# Substitutions in a minibinder against a Chloroflexota AAA family ATPase

The target is an AAA family ATPase from a Chloroflexota bacterium.

Target sequence: MPTIIVTGPVGVGKTTVAAEMGYLLVAKKQPVATVDFDQLTACYPRPTDDDRWGTKLGLMNLAALWKNYQAAGARRLIVARVIESRFELGGFRDAIPGADILLVRLRAVPATLQQRVRHRGQGVGMDWHLNRAVELAAEMDAHPVEDMLVETEGREPTTIAEDILQRAGWLNLREPRLSG

Starting minibinder: MSSKLTPKELADEIAERIFNDSKNSTPDEVLDAADEVAELLEEAGQDEVADLLQFIVWQSFFN

This is the structural model for those sequences.
């Protein structure tokens, strides 16, 4: 199952780029599902101490969603998620049987990350989250785990999405054929 | 005009103070601090504020 995980630091535009990738594949009539992983973890009550960050819950939800998306005809999956270690990919392989994961990291300069975090609003802890975005970006640069690195500075989301899909070989796919 | 914070407004204020006191803390340490304050709030009979605080701090780490 061809799967792209779009990763990168907070504020880099993971969800926006993943959505644009989905739109490009729709235009090419390529069956695809797109998922923002954070949407699979947000619930009340919050997850317990053995799943404090909701990763186990999110992976259970992803497995269920993928089963339904695949039954509906999807043949590719795009997931937006912060991934800091290749060890984390094991849960995605379990959730998506036979997954062939391409991990794509988006990168932008610290000032751009902070600008985007400010623009979207934070609710509480704005300064903390601005600093965290820069720290996470630096950690990812120091310990790269991606299969593909994509610079985003000064580029439109559609251009970035097209670049990713072209380099992944997804834009040269043939349309599914109806039997008969 | 208003002299009294709603539970959500109070939880937001407490969360902001936790983040301000946690500038060098990891995300896990921020959650630990929120859980400790939530326990004190529960002991004071402020369960609604405690639940909102824990959820608000936790939710801030997600898009």
């Amino acid at each position: 199952m061809p799967t792209i995980i779009v990763t990168g630091p907070v504020g880099v535009g993971k969800t926006t780029v993943a959505a644009e990738m989905g739109y490009l594949l729709v235009a090419k009539k390529q069956p695809v599902a797109t998922v923002d992983f954070d949407q699979l973890t947000a619930c009340y009550p919050r997850p317990t101490d053995d799943d404090r960050w909701g990763t186990k819950l999110g992976l259970m939800n992803l497995a269920a969603l993928w089963k339904n998306y695949q039954a509906a005809g999807a043949r590719r999956l795009i997931v937006a998620r912060v991934i800091e270690s290749r060890f984390e990919l094991g849960g995605f392989r379990d959730a998506i049987p036979g997954a062939d994961i391409l991990l794509v990291r988006l990168r932008a300069v610290p000032a751009t990350l902070q600008q985007r975090v400010r623009h979207r609003g934070q609710g509480v802890g704005m300064d903390w989250h601005l600093n965290r975005a820069v720290e996470l970006a630096a950690e990812m640069d120091a310990h790269p785990v991606e299969d593909m690195l994509v610079e985003t500075e000064g580029r439109e989301p559609t251009t970035i999405a097209e670049d990713i899909l072209q380099r992944a070989g997804w834009l040269n796919l043939r349309e599914p054929r109806l039997s008969g | 005009m208003s002299s009294k914070l709603t539970p959500k407004e109070l939880a937001d204020e407490i969360a902001e103070r936790i983040f301000n006191d946690s500038k060098n803390s990891t995300p896990d340490e921020v959650l630990d601090a929120a859980d400790e304050v939530a326990e004190l709030l529960e002991e004071a009979g402020q369960d609604e504020v405690a639940d909102l605080l824990q959820f608000i701090v936790w939710q801030s780490f997600f898009n």

All structures and binding changes here come from a model's prediction for each variant, not from measurement.

## D12->R and F55->W

What do a charge reversal in binder helix 1 and a larger ring in helix 3 do? Predicted binding is improved. R12 still touches target V124 and adds a hydrogen bond to the target's G123 backbone. Where F55 met only target Y44, W55 also covers A42 and C43. Either longer reach could be responsible. This mutant becomes the reference, the best design so far, on which further substitutions are made and judged.

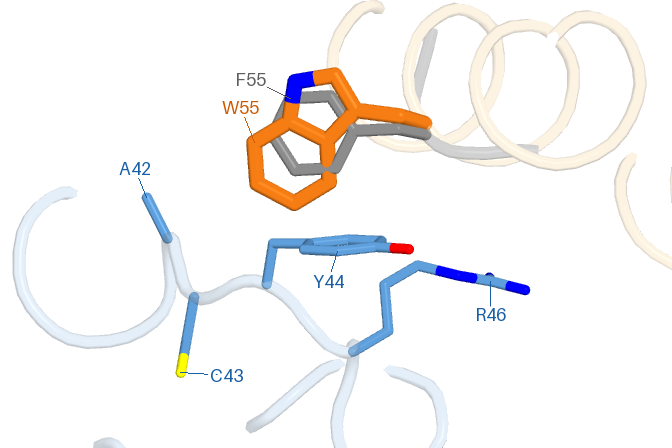
F55->W beside target A42, C43, Y44 and R46, with the old side chain gray, the new one orange and the target blue. The close-ups each come from a single predicted structure, whose polar contacts are dashed; the text follows the consensus of the predictions, so the two can differ.

## L31->M, D51->N, F61->Y and F62->L

How do fairly conservative substitutions across helices 2 and 3 and the tail fare? They are predicted to be very harmful. Binder M31 and Y61 keep their partners, but N51 loses the hydrogen bond to target Y44, and L62 trades target W53 for A42. Those losses may matter, though neither is tested alone.

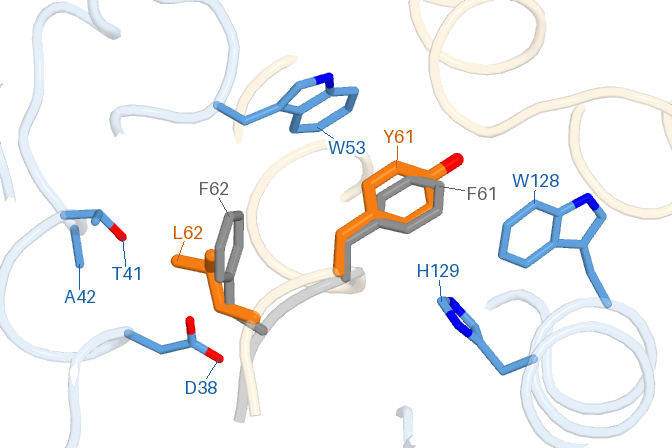
F61->Y and F62->L among target D38, A42, W53, W128 and H129.

## K23->L, S25->L, L31->D and S60->G

What follows from leucines in the binder's first loop, an acid in helix 2 and glycine in helix 3? The set is expected to hurt. D31 forms salt bridges with target R46 and R52, but binder D35 loses its own, so the acids may simply compete. G60 has no side chain to offer target H129. New contacts from L23 to target D127 and W128 do not compensate.

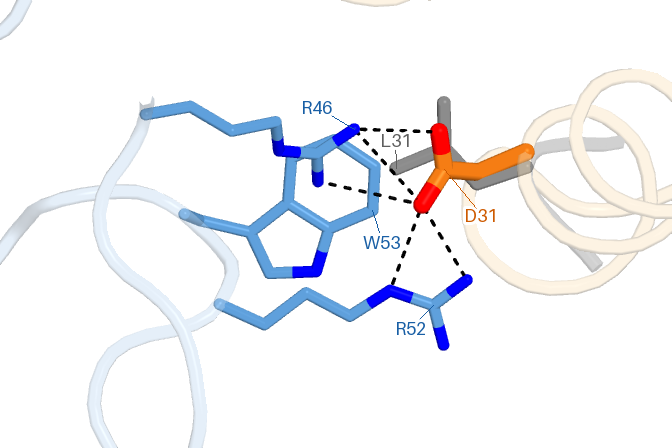
L31->D beside target R46, R52 and W53.

## E16->S and D32->W

What if helices 1 and 2 each give up an acid? Predicted binding is sharply reduced. E16 lay against target V124 and hydrogen-bonded to the G125 backbone, which serine seems too short to reach. W32 cannot replace the salt bridge to target R52, and binder D28 loses its bridge there too.

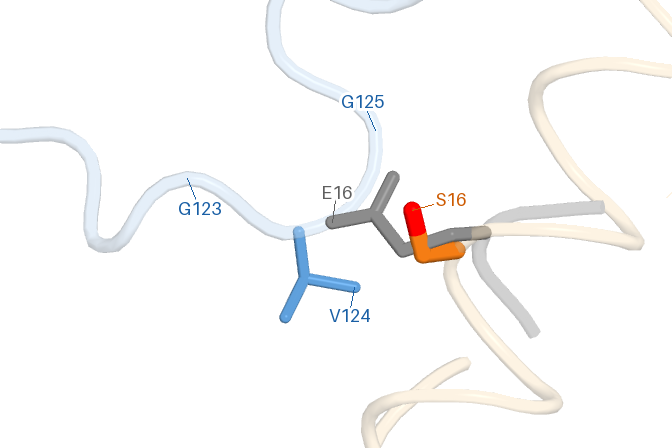
E16->S beside target G123, V124 and G125.

## D32->L and S60->P

How about leucine in helix 2 and proline near the end of helix 3? This pair is expected to hurt badly. L32 rests on target R52 without pairing with its charge, and binder D28 again loses its salt bridge. P60 gives up serine's hydrogen bond to target H129 and may also strain the helix.

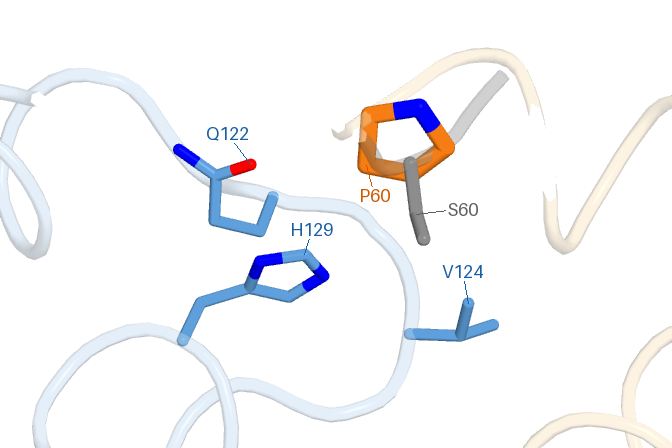
S60->P beside target Q122, V124 and H129.

## A15->T and F62->M

What do a branched residue in helix 1 and a flexible one in the tail bring? Predicted binding is reduced. T15 still meets target V124, and M62 still meets target D38 and W53. Binder F19 slips off V124, but the contacts otherwise explain little.

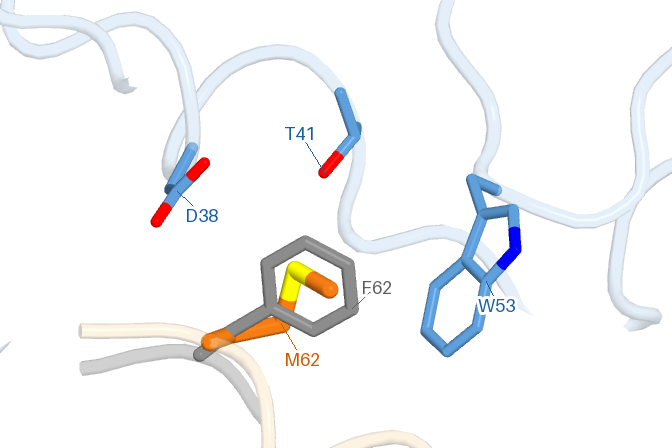
F62->M beside target D38, T41 and W53.

## V30->I, V49->I, D51->N and N63->R

What comes of two larger branched residues, a neutralized acid and a terminal arginine? The combination is predicted to be harmful. Binder I30 stays on target W128, I49 remains off the interface, and R63 reaches target Q122. N51 again drops the hydrogen bond to target Y44, one plausible cost, while binder S22 loses its backbone bond to W128.

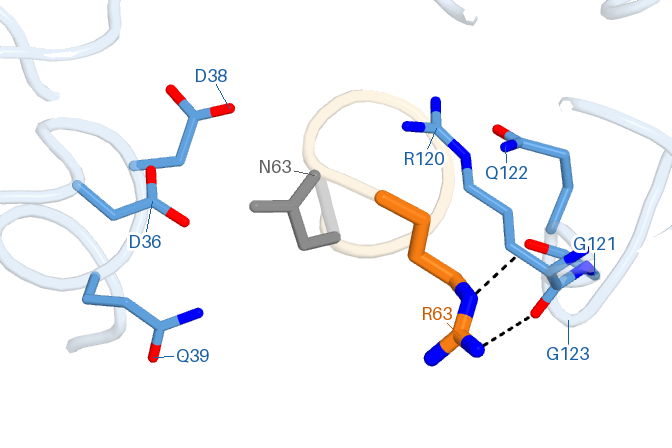
N63->R near target D38, R120 and Q122.

## L31->M, D51->E, S60->N and F61->Y

How does the binder take methionine in helix 2 with three similar replacements in helix 3? Predicted binding is greatly reduced. E51 preserves the bond to target Y44, and N60 adds one to the target's V124 backbone. Y61, however, keeps only target W53, leaving W128 and H129. M31 retains its partners, but both mutants containing M31 and Y61 fare badly, casting suspicion on that pair.

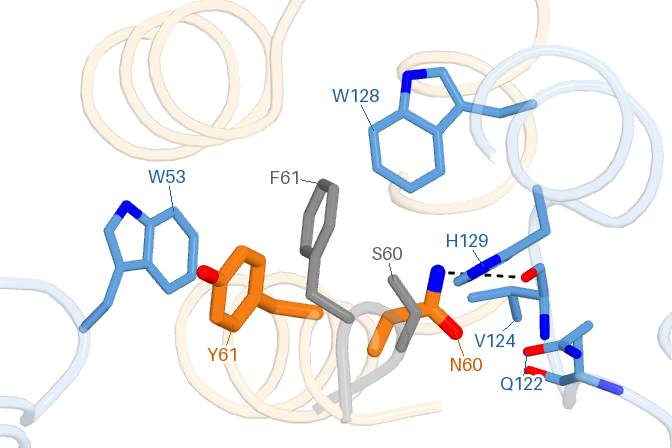
S60->N and F61->Y among target W53, V124, W128 and H129.

## I18->V and W58->F

What happens when side chains in helices 1 and 3 shrink? The substitutions are predicted to be harmless, with no clear gain. Binder position 18 has no lasting target contact. F58 keeps target R46 and W53 but gives up T41, A42 and the hydrogen bond to the R52 backbone, so these appear dispensable. The reference stays as it is.

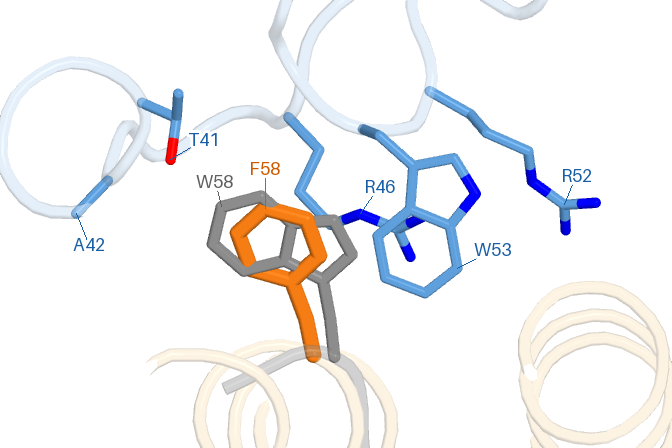
W58->F among target T41, A42, R46, R52 and W53.

## I18->V, S22->N, W58->F and F62->K

What if that pair is joined by asparagine at the end of helix 1 and lysine in the tail? This mutant is expected to help. N22 keeps the backbone bond to target W128. K62 leaves target W53, hydrogen-bonds to T41 and stays against acidic D38, where a positive charge should be welcome. Binder N63 also gains a backbone bond to D38. Since the earlier pair was neutral, the gain probably involves N22, K62 or both. All four substitutions enter the reference.

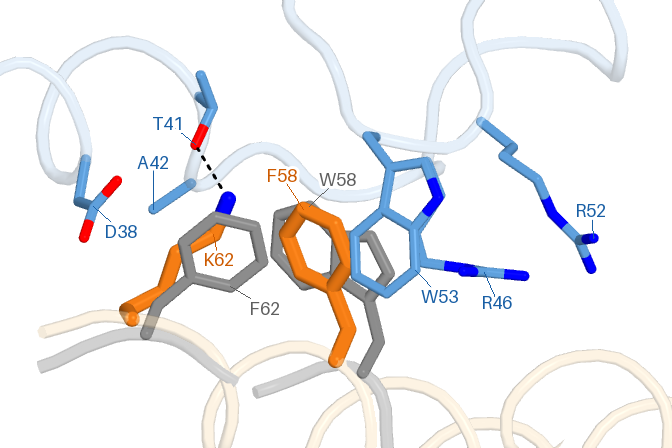
W58->F and F62->K among target D38, T41, R46 and W53.

## V30->N and S60->Q

What do amides in helices 2 and 3 do? They are predicted to be strongly harmful. N30 largely abandons the nonpolar contact with target W128. Q60 exchanges its side-chain bond to target H129 for one to the V124 backbone. Binder A15 and F19 both leave V124, suggesting that helix 1 is displaced.

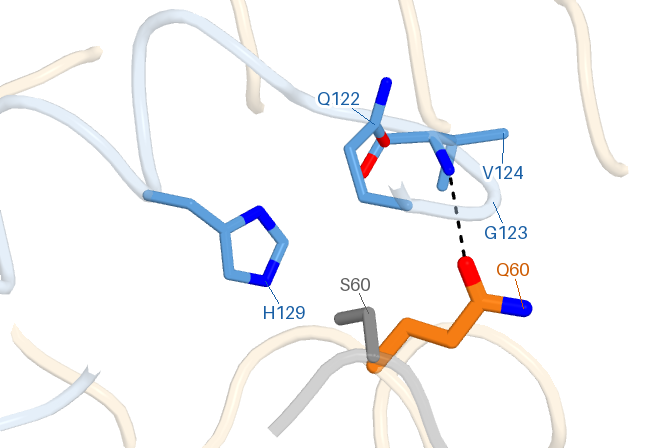
S60->Q beside target Q122, G123, V124 and H129.

## E16->S, L31->Q, D51->Y and K62->E

How do substitutions in all three helices fare with a charge reversal in the tail? Predicted binding falls steeply. Binder S16 loses the bond to target G125, and Y51 the bond to target Y44, while Q31 keeps its partners. E62 finds salt bridges with target K14 and R120 but sits close to the like-charged D38, which may offset them.

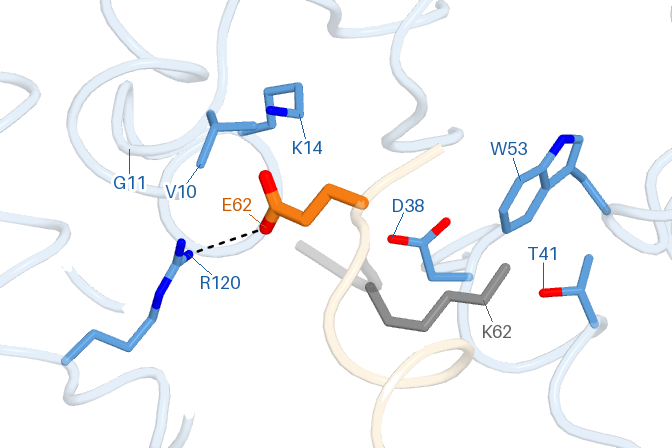
K62->E among target V10, K14, D38, T41 and R120.

## S2->N, K8->R, K23->I and N63->Q

What about mild changes near both ends, plus isoleucine in the first loop? The set is predicted to be helpful. Binder N2 and R8 lie off the interface, and Q63 keeps the backbone bond to target D38. Where K23 only grazed target W128, I23 nestles against it and D127. That makes I23 the likeliest contributor, though it is not isolated. The reference takes on all four.

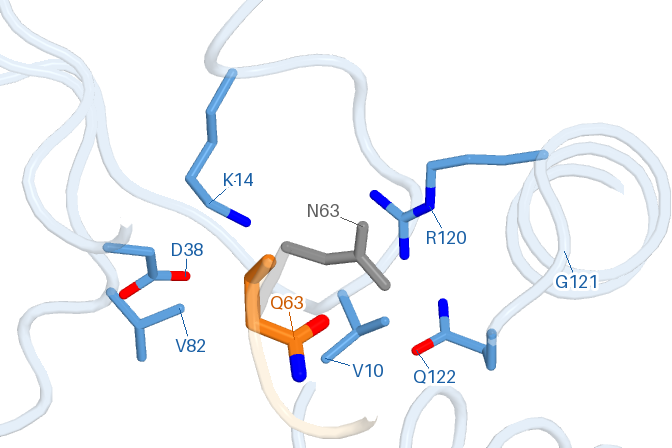
N63->Q near target K14, D38, R120 and Q122.

## A15->L, L31->V, F61->G and K62->M

What results from resizing three nonpolar side chains and removing the tail's lysine? The mutant is expected to hurt. Binder L15 and V31 keep their partners, but G61 removes the ring that sat among target W53, W128 and H129. M62 moves from target D38 to the two tryptophans, perhaps partly filling the gap.

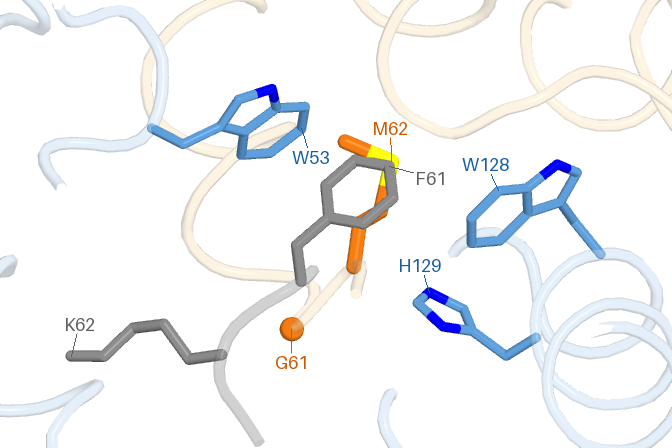
F61->G and K62->M near target W53, W128 and H129, with the old binder laid onto the new pose.

## I23->F, P27->K, D32->M and F58->L

What if the loop gains a ring, helix 3 loses one, and helix 2 changes twice? Predicted binding is reduced. Binder F23 adds target N131 and L58 retains target W53, but K27 loses proline's contact with target R132. With M32, the salt bridges from binder positions 28 and 32 to target R52 vanish, as they did with tryptophan and leucine at 32.

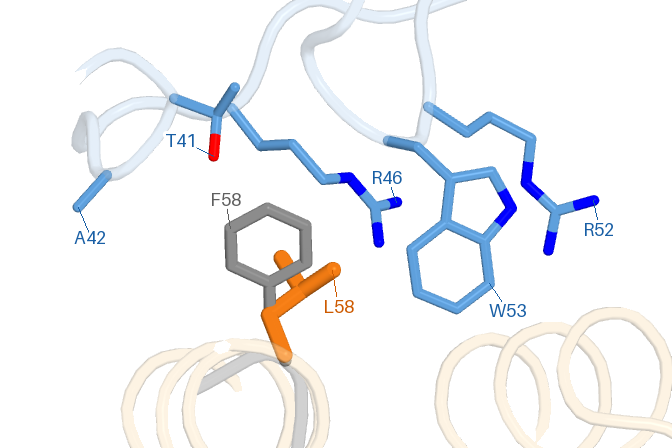
F58->L among target A42, R46, R52 and W53.

## E16->R, F19->L, I23->K and Q63->L

How do two new positive charges and two leucines fare? They are expected to hurt considerably. Binder R16 loses the bond to target G125, K23 comes off target W128, and L63 loses the backbone bond to target D38. L19 keeps its partners, but binder R12, N22 and S60 all lose hydrogen bonds, suggesting a widely loosened fit.

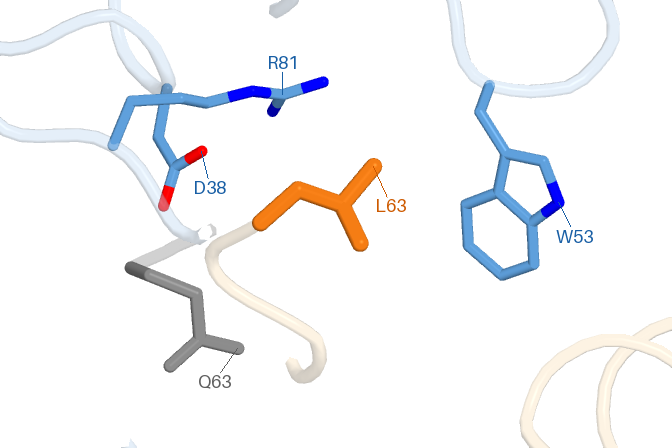
Q63->L near target D38, W53 and R81, with the old binder laid onto the new pose.

## S25->A, V49->T, Q54->E and Q59->M

What do a trimmed loop residue and three substitutions along helix 3 do? Predicted binding is essentially unchanged. Binder A25 still bonds to target W128 through its backbone, which needs no serine hydroxyl. T49 and E54 make no lasting contact, and M59 settles on target A42 without evident benefit. None is carried forward.

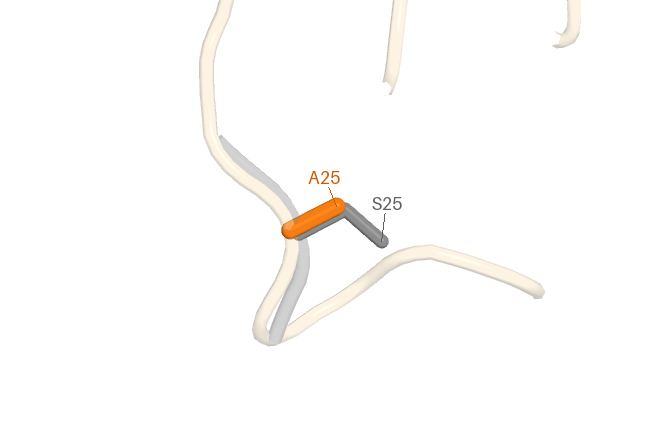
S25->A, with no target residue close enough to be drawn.

## I23->R, L31->F, I56->K and Q59->E

What do three charged residues and a ring in helix 2 bring? The mutant is predicted to be harmful. Binder R23 gains a salt bridge with target D127 but leaves W128, and K56 puts a charge against nonpolar target V124. Either could outweigh F31's added contact with target R46. E59 stays clear of the target.

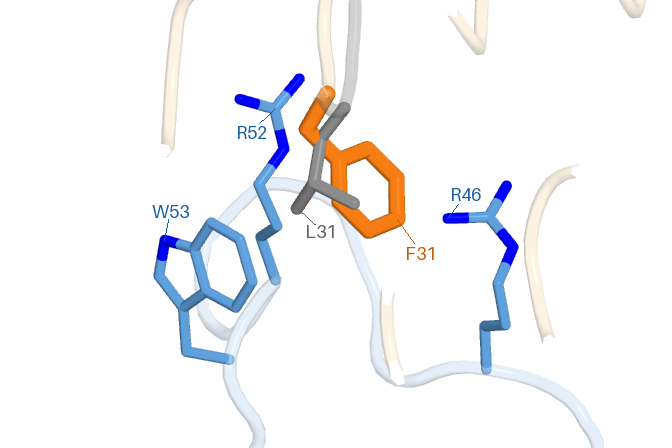
L31->F beside target R46, R52 and W53.

## What the target wants from a binder

The best design overall combines S2->N, K8->R, D12->R, I18->V, S22->N, K23->I, F55->W, W58->F, F62->K and N63->Q. Its predicted binding is greatly improved over the start, and its modelled interface is confident.

Final minibinder: MNSKLTPRELAREIAERVFNDNINSTPDEVLDAADEVAELLEEAGQDEVADLLQWIVFQSFKQ

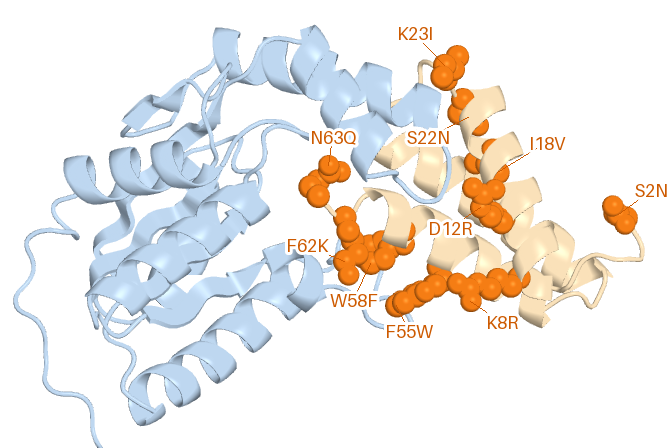
The final complex, with the target pale blue, the binder pale orange and side chains that differ from the start as orange spheres.

Because substitutions came in groups, preferences at single positions are inferences. The predictions favor nonpolar cover for target W53, W128 and V124, supplied by binder A15, F19, I23, P27, V30, L31, I56, F58 and F61. They also favor a broad ring at binder 55, over target A42 to Y44.

Around this core, the predictions favor binder acids D28, D32 and D35 facing target R52 and R46, and lysine at binder 62 beside target D38. Hydrogen bonds complete the fit: binder R12 and E16 to the backbone of target G123 and G125, binder D51 to target Y44, and a small serine at binder 60 to target H129.

They argue against replacing binder E16, L31, D32, D51, S60 or F61, since every mutant that does so has reduced predicted binding. Binder positions 18, 25, 49, 54 and 59 look more forgiving. Avoid adding salt bridges that displace existing ones, sacrifice nonpolar contact or put like charges together.